# A two-helix minibinder against an ISKra4 family transposase

The starting design is an 81-residue minibinder that lays its first helix across the target and supports it with a second. The target is an ISKra4 family transposase from Cyanobacteriota, possibly a single domain of the protein. Every structure and every verdict on binding here comes from prediction, not measurement.

Target sequence: MAVSHSTQQRLVHRQNFELPQIEQPVEELSVDGGKVRLRTPKGEPCVWRDYKGVNLHERVVGAFFHENESLVNWVNHQPLATPLTCLGDGHDGIWNIFAEIGRDSQRCEILDWYHLIENLGKVGGSQQRLDAVEACLWKGDVDGAIKQFFDWQHQRVSNFIDYLNKHRHRIVNYGYYQAEGISIGSGAIESTVKQLGRRIKISGAQWDESNVPQVLKHRCAYLNGQFST

Starting binder sequence: GEEEKKQRRKAHIFLELFLYQLNRLLRLDRARLAQLRREGGGSGAAQAEMAALEINIPDLEAVIPETERRIARLERLAAAD

Folding the sequences together gives this model.
Amino acid sequence: MAVSHSTQQRLVHRQNFELPQIEQPVEELSVDGGKVRLRTPKGEPCVWRDYKGVNLHERVVGAFFHENESLVNWVNHQPLATPLTCLGDGHDGIWNIFAEIGRDSQRCEILDWYHLIENLGKVGGSQQRLDAVEACLWKGDVDGAIKQFFDWQHQRVSNFIDYLNKHRHRIVNYGYYQAEGISIGSGAIESTVKQLGRRIKISGAQWDESNVPQVLKHRCAYLNGQFST
Amino acid sequence: GEEEKKQRRKAHIFLELFLYQLNRLLRLDRARLAQLRREGGGSGAAQAEMAALEINIPDLEAVIPETERRIARLERLAAAD
């Protein structure tokens, strides 16, 4: 269902919605990918395009459509703590962004637990094996997790093992981290992308591509409490 | 109070975990730089990576003892409680 031209114009007005500057040091950030549905001619297939949602201390959010440089710029202008926890999913684009934020000696990179387990679920197979793999990963035991697949040769398994090896240095002892109050991911708490998506994906909403950046800025300003409604 | 003690304990544990990660990163970066130097670093990409490592390694070498000092301070405060 296409979003009306007049509705898009109300959301894309000339007033700029500047992202806030945080006063306190940023100790944690997460970057996540989202999708927005573009308006397509009647009878043509749906088109979805990616954007990046950024959350600083789970209170200040930004969203960037094909603007990774602007994302990096905004985050780097914040007072970044040492250590700085960086939570991301398994997409290389996310970690390429983190590599430009702060310094290597500052970042504590953690593969988001809930995204890790979602990817595990895509392997399929018996629930008993998936549970055994999850138990290993919960303790940060990547080698133990890989061993659970010793008797199953399948492309999905090979892909997942490659994924684990690629992110080995970001797979931590999640059980210990959680017990000590250290963030391991967004989990059941609404992520930035889910919050933005609820307001952008209203029942099949479709957007003109040129309006997407301002729509995202407007939604972030709303979530950040930058205007009354 | 009890909330302040909880926050100091969390910070102490997080710094210990961070220190472990810093030492691991330093070990890997030193190994990678040594490898690149053995191979001669003939490509522009290899030269860029070597240059980045030559900046990052001293930075890690500085942050590690800073992190150790922060941990020692938290341990001293915990002992005084």

Near the beginning of helix 1, binder Arg9 forms a salt bridge with target Glu180, and binder Lys10 hydrogen-bonds to the backbone of target Gly181. A hydrophobic stretch follows: binder Ile13, Phe14, Leu17 and Phe18 cover a surface that includes target Tyr176, Tyr177, Ile182, Cys108 and Pro83. Farther along, binder Arg24 rests against target His169. From helix 2, binder Asn56, Asp59, Leu60 and Val63 meet the target segment from Arg103 to Ser105.

Each mutant is compared with the reference, the best design so far, which at first is the starting design.

## 1. F18Y, R24T, R70S

Together, F18Y, R24T and R70S are predicted to be helpful. Binder Phe18 lies against target Thr82, Pro83 and Gln106. Tyr18 keeps the ring on Pro83 and reaches target Ser105, hydrogen-bonding to its backbone. Meanwhile, binder Thr24 only grazes target His169, and Ser70 gives up the arginine's hydrogen bond to the target Thr82 backbone. Binder Lys10 and Ile13 both gain contact with target Ile182.

The tyrosine's new bond is a plausible source of the gain, but the three changes cannot be separated here. All are carried into the new reference.

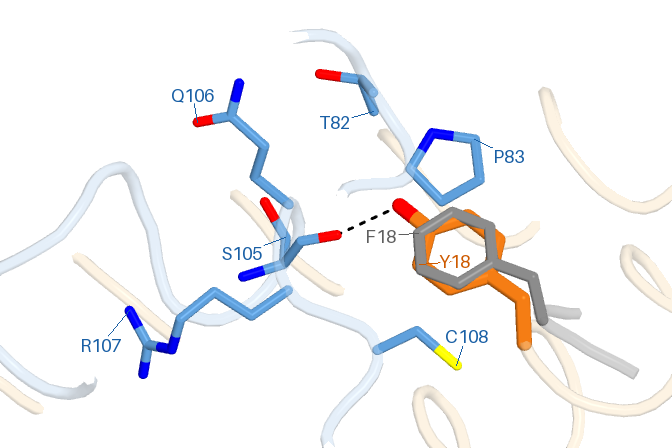
F18Y beside target Thr82, Pro83 and Ser105 to Cys108, with the old side chain in gray, the new one in orange and target residues in blue. Here and below, any dashes link polar atoms that lie close in one sampled model; the text follows the consensus of the predictions, so the two can differ.

## 2. L60V

L60V is predicted to be harmless, with no clear gain. On binder helix 2, both leucine and the shorter valine sit against target Ser105, so this contact does not seem to need leucine's full reach. The reference keeps Leu60.

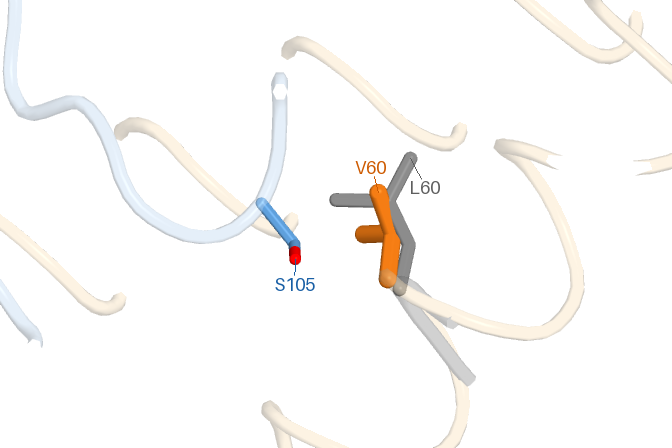
L60V next to target Ser105.

## 3. Q21M, L25S, V63N

With Q21M, L25S and V63N, predicted binding is much weaker, and the binder cannot be placed reliably. In the reference, binder Gln21 hydrogen-bonds to the backbones of target Glu109 and His169, while binder Leu25 brushes target Asp104 and binder Val63 touches target Ser105.

Methionine lacks the amide that makes those bonds, and the other two changes make nonpolar positions polar. Any of them could contribute, and none is kept.

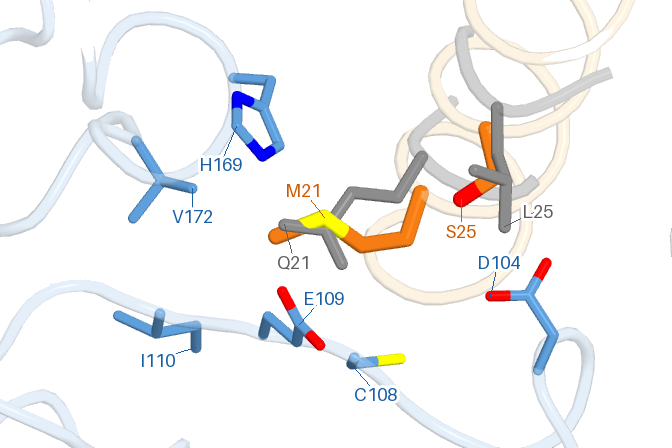
Q21M and L25S among target Asp104, Cys108, Glu109, Ile110, His169 and Val172.

## 4. L22Y

L22Y is predicted to be very damaging. Binder Leu22 sits against target Ser105, whereas the larger tyrosine hardly meets it. Contacts also shift three turns away, where binder Lys10 leaves target Gly181 and Ile182 for a salt bridge with target Glu27.

The ring may fit poorly and displace the helix. New hydrogen bonds from binder Tyr18 and Tyr20 to the target backbone do not rescue the mutant, so Leu22 stays.

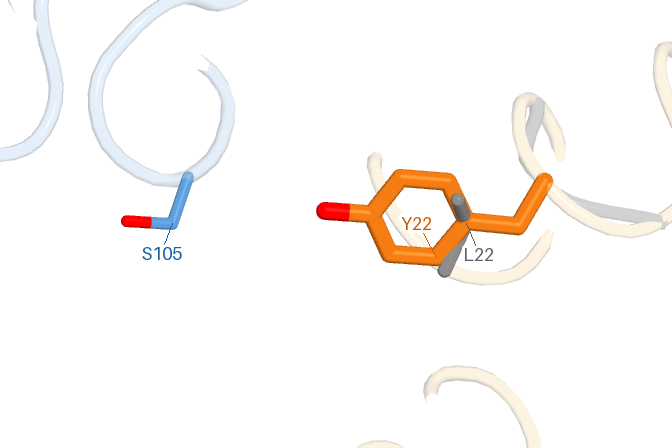
L22Y near target Ser105, with the old binder superimposed on the new pose.

## 5. F14K

F14K is predicted to be tolerated, ranking about level with the reference. Binder Phe14 touches target Pro83, Cys108 and Ile182. Lysine retains only Ile182, presumably through its hydrocarbon stem, while binder Leu17 picks up target Ile110 and binder Gln21 picks up target Cys108.

The aromatic ring appears dispensable, perhaps because its neighbors compensate. With no advantage to lysine, the reference is unchanged.

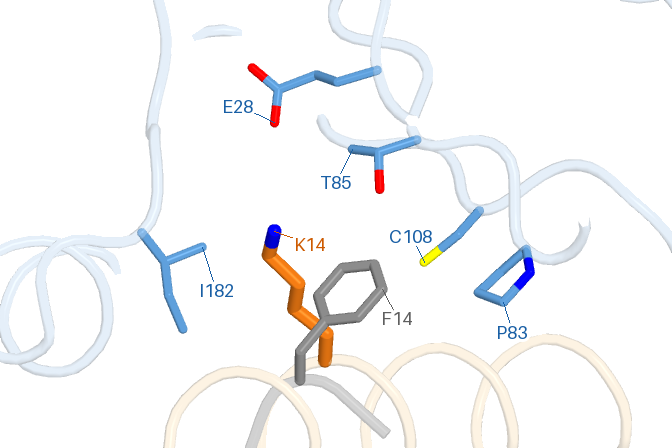
F14K with target Glu28, Pro83, Thr85, Cys108 and Ile182.

## 6. R9L

R9L is predicted to be severely harmful, leaving no trustworthy model of the complex. Binder Arg9 both lies against target Glu180 and forms a salt bridge with it. Leucine is shorter and uncharged, a poor partner for a carboxylate, so the lost charge pair is the likely cause. Arg9 is retained.

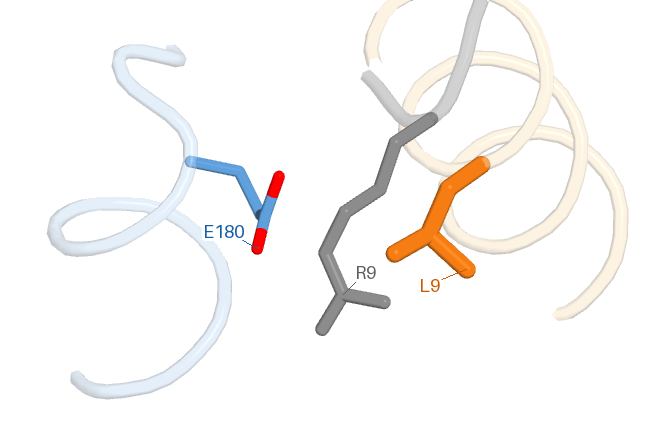
R9L opposite target Glu180.

## 7. L17K

After L17K, predicted binding is far weaker. Binder Leu17 nestles among target Cys108, Val172 and Tyr177. Lysine keeps only Val172 of these, and instead hydrogen-bonds to the backbones of target His169 and Ile171. Binder Phe14 also loses target Ile182.

New hydrogen bonds are not automatically a gain. Here they probably fail to repay the lost hydrophobic packing and the cost of drawing a charge away from water. Leu17 stays.

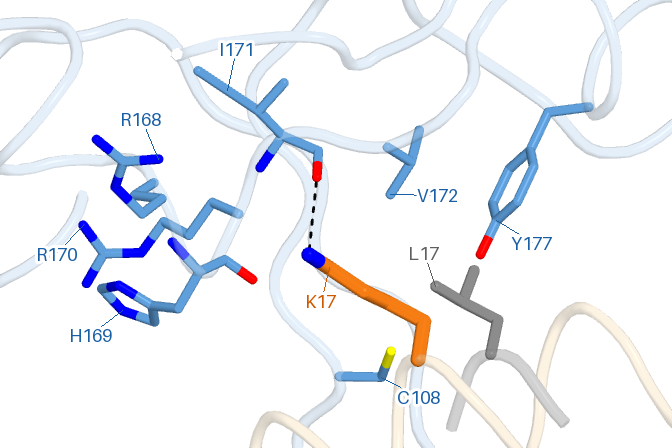
L17K amid target Cys108, Arg168 to Val172, and Tyr177.

## 8. Y18S, T24Q, L60H

The combination of Y18S, T24Q and L60H is predicted to be highly damaging, and its position on the target is uncertain. Serine is probably too short to span target Pro83 and Ser105 as binder Tyr18 does. Histidine puts a polar ring where binder Leu60 meets Ser105, and glutamine replaces a threonine that scarcely reaches target His169.

Losing the tyrosine is a natural suspect, although this mutant cannot settle the blame. The reference stands.

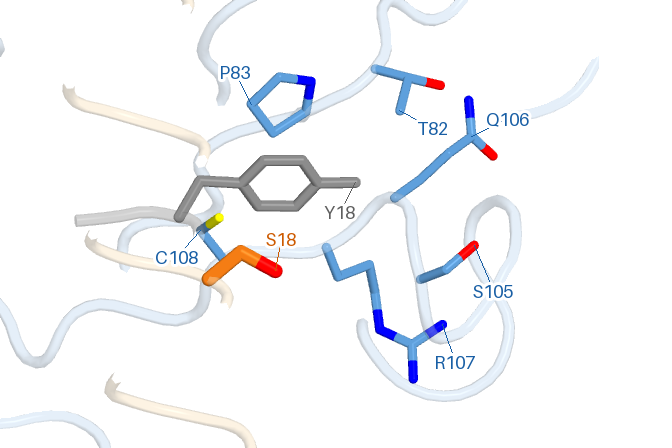
Y18S beside target Thr82, Pro83 and Ser105 to Cys108.

## 9. Y18I

Y18I makes predicted binding much weaker, with no dependable bound arrangement. Isoleucine is hydrophobic, but it offers neither a flat ring for target Pro83 nor a hydroxyl for the backbone of target Ser105. This single change suggests that binder position 18 needs more than nonpolar bulk, and Tyr18 remains.

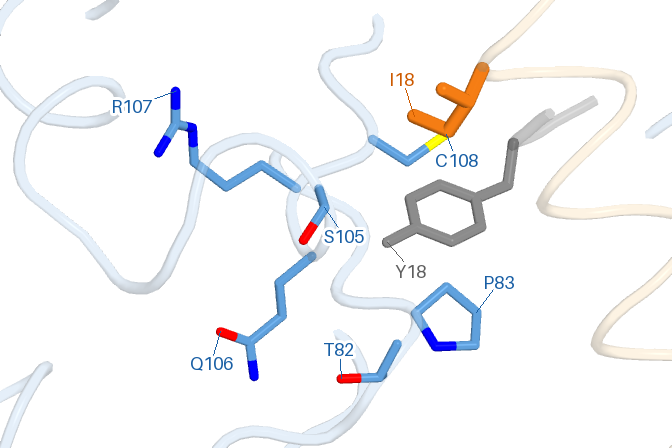
Y18I with target Thr82, Pro83 and Ser105 to Cys108.

## 10. Q21F

Q21F is predicted to be very harmful, and the complex cannot be modelled with confidence. The amide of binder Gln21, which can both donate and accept hydrogen bonds, links the backbones of target Glu109 and His169. Phenylalanine cannot make those bonds and may crowd the site as well. The reference keeps Gln21.

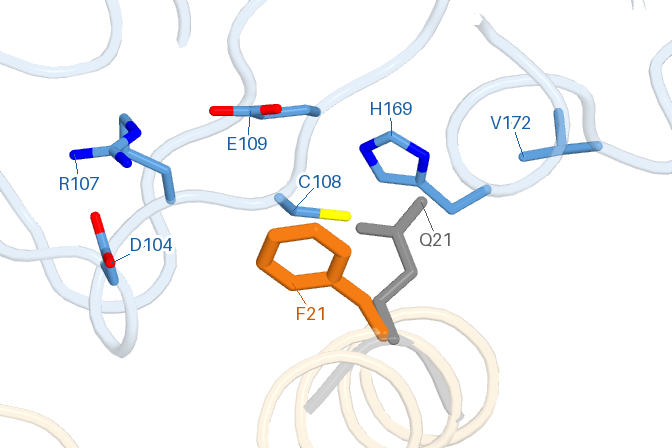
Q21F overlaid on the reference pose, near target Asp104, Arg107 to Glu109, His169 and Val172.

## 11. Y18F, A52R, N56A

For Y18F, A52R and N56A together, predicted binding is weaker. Binder Phe18 lies broadly against target Thr82, Pro83 and Ser105 to Cys108, but lacks the tyrosine's hydrogen bond. On helix 2, Arg52 gains a salt bridge to target Asp104 where alanine has no lasting contact, while Ala56 loses the asparagine's hydrogen bond to that same residue.

The added packing and charge pair apparently do not offset the lost bonds, though each change's share is unknown. None is carried forward.

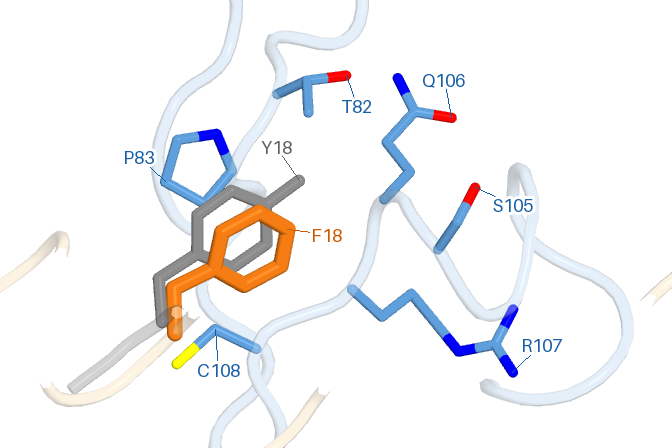
Y18F against target Thr82, Pro83 and Ser105 to Cys108.

## 12. I13L, A34R, D59E

I13L, A34R and D59E are jointly predicted to be very damaging, and no credible pose emerges. Binder Ile13 fits among target Tyr176, Tyr177, Glu180 and Ile182. Binder Asp59 pairs with target Arg103 and hydrogen-bonds to target Ser105, while binder Ala34 has no consistent contact.

Two of these changes look conservative, yet leucine moves a branch point and glutamate extends the charge by one carbon. Either might spoil a close fit, and an effect of Arg34 cannot be excluded. All three are dropped.

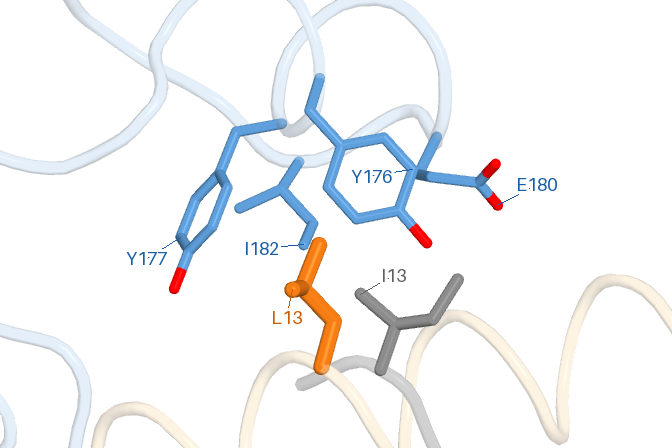
I13L among target Tyr176, Tyr177, Glu180 and Ile182.

## 13. K10W

K10W is predicted to be strongly harmful, with the binder's placement left unresolved. Binder Lys10 runs along target Gly181 and Ile182 and hydrogen-bonds to the Gly181 backbone. A slender, flexible chain with a polar tip seems to suit this loop in a way that a broad, rigid indole does not. Lys10 is retained.

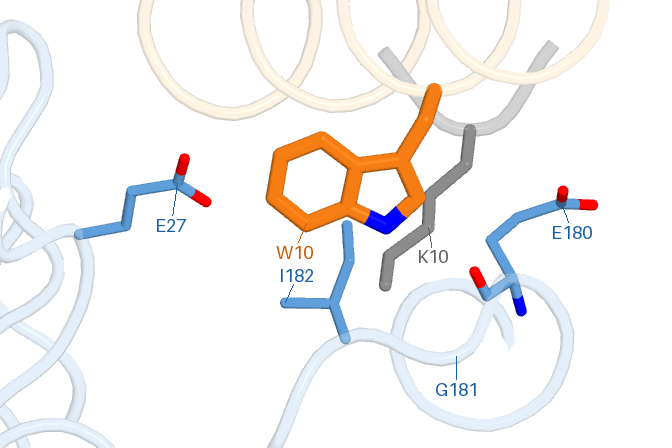
K10W near target Glu27, Glu180, Gly181 and Ile182.

## 14. I13W

With I13W, predicted binding is far weaker, and there is no reliable structure to inspect. Binder Ile13 is already closely flanked by target Tyr176, Tyr177, Glu180 and Ile182. Tryptophan is probably too large for that space, however well its hydrophobicity matches. The reference keeps Ile13.

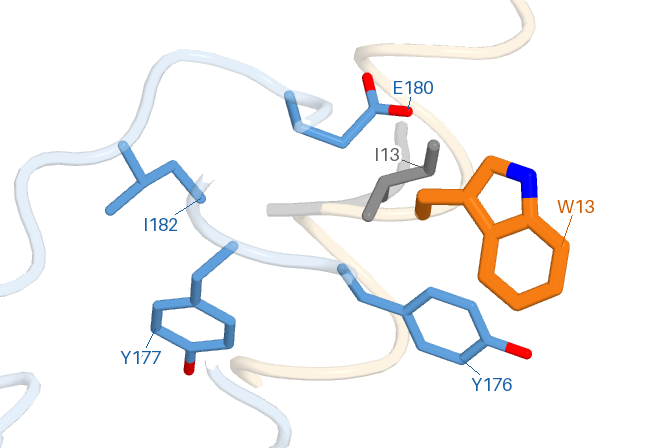
I13W with target Tyr176, Tyr177, Glu180 and Ile182.

## 15. T24R

T24R, which restores the starting residue, is predicted to be advantageous. Binder Thr24 only skims target His169, whereas the longer arginine lies against it and forms a hydrogen bond. Binder Tyr20 also meets His169, and binder Phe14 and Leu17 gain target Thr85 and Ile110, respectively.

Reach and a hydrogen-bonding tip probably explain the benefit. The result also suggests that the first mutant improves despite R24T, showing how a good combination can hide an unfavorable change. Arg24 joins Tyr18 and Ser70 in the new reference.

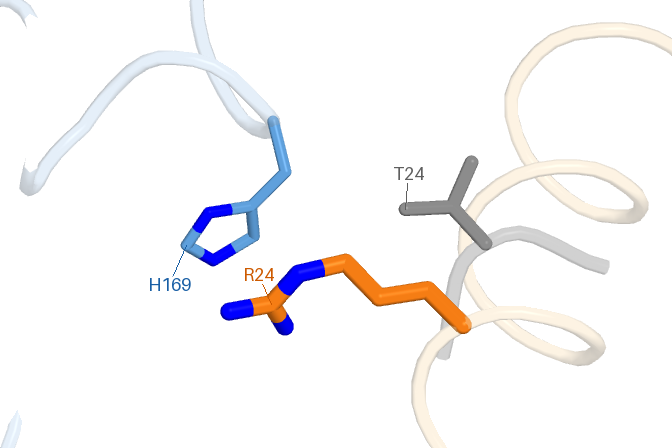
T24R beside target His169.

## 16. Q21V

Q21V is predicted to be severely damaging and yields no convincing pose. In the reference, binder Gln21 touches target Cys108 and Glu109 while bonding to the backbones of target Glu109 and His169. Valine has neither the length nor the polarity for this.

Since small valine and large phenylalanine both fare badly, the missing amide is a better common explanation than crowding. Gln21 stays.

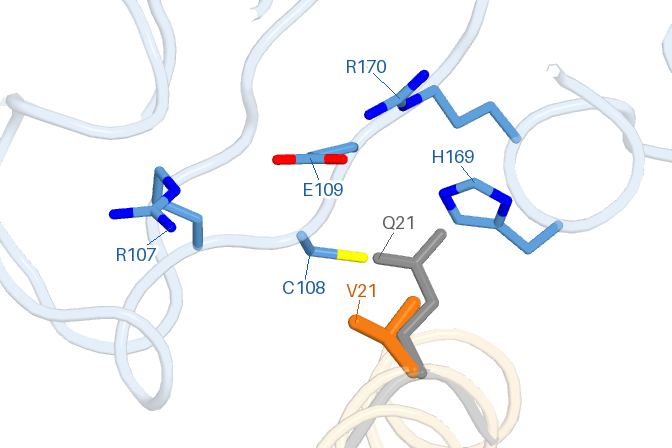
Q21V overlaid on the reference pose, with target Arg107 to Glu109, His169 and Arg170.

## 17. F14I

With F14I, predicted binding is stronger. Binder Phe14 contacts target Pro83, Thr85 and Cys108 in the reference, whereas Ile14 rests on target Ile182. Binder Leu15 now meets Pro83, and binder Tyr18 adds target Thr82 and Gln106. In exchange, binder Gln21 loses target Cys108 and binder Val63 loses target Ser105.

A compact hydrophobic residue may let its neighbors settle better. The contacts do not fully explain the gain, however, since Lys14 also touches Ile182 without benefit. This mutant becomes the reference.

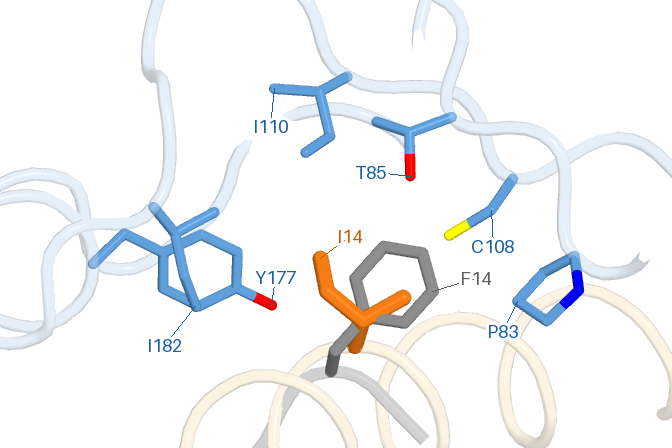
F14I among target Pro83, Thr85, Cys108, Ile110, Tyr177 and Ile182.

## The final design

The best design in the series differs from the start by F14I, F18Y and R70S. Its predicted binding is far stronger, and its interface is modelled with confidence.

Final binder sequence: GEEEKKQRRKAHIILELYLYQLNRLLRLDRARLAQLRREGGGSGAAQAEMAALEINIPDLEAVIPETERSIARLERLAAAD

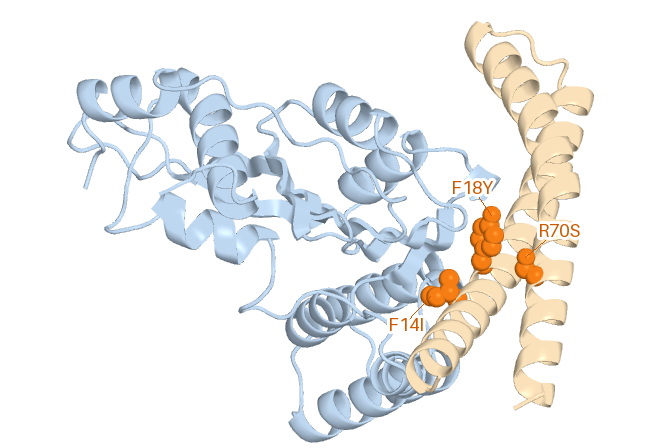
The whole final complex, with the target in pale blue, the binder in pale orange and side chains that differ from the start as orange spheres.

## What this target wants from a binder

The predictions favor an interface carried by helix 1, with closely fitted aliphatic residues at its center. Binder Ile13 suits the space beside target Tyr176, Tyr177 and Ile182, and binder Leu17 suits the patch around target Cys108 and Val172. Position 14 is more permissive, with isoleucine the best residue tried. Position 18 appears to need a ring against target Pro83, probably tyrosine for its bond to the target Ser105 backbone.

Around this center, the models favor long polar side chains: binder Arg9 for target Glu180, Lys10 for the target Gly181 backbone, Gln21 for the target Glu109 and His169 backbones, and Arg24 for target His169. On helix 2, Asn56 and Asp59 engage target Arg103 to Ser105, though neither is tested alone, and position 60 accepts leucine or valine.

The predictions argue against bulky aromatics at binder positions 10, 13, 21 and 22, lysine at 17, nonpolar replacements at 9 and 21, and removing the ring at 18.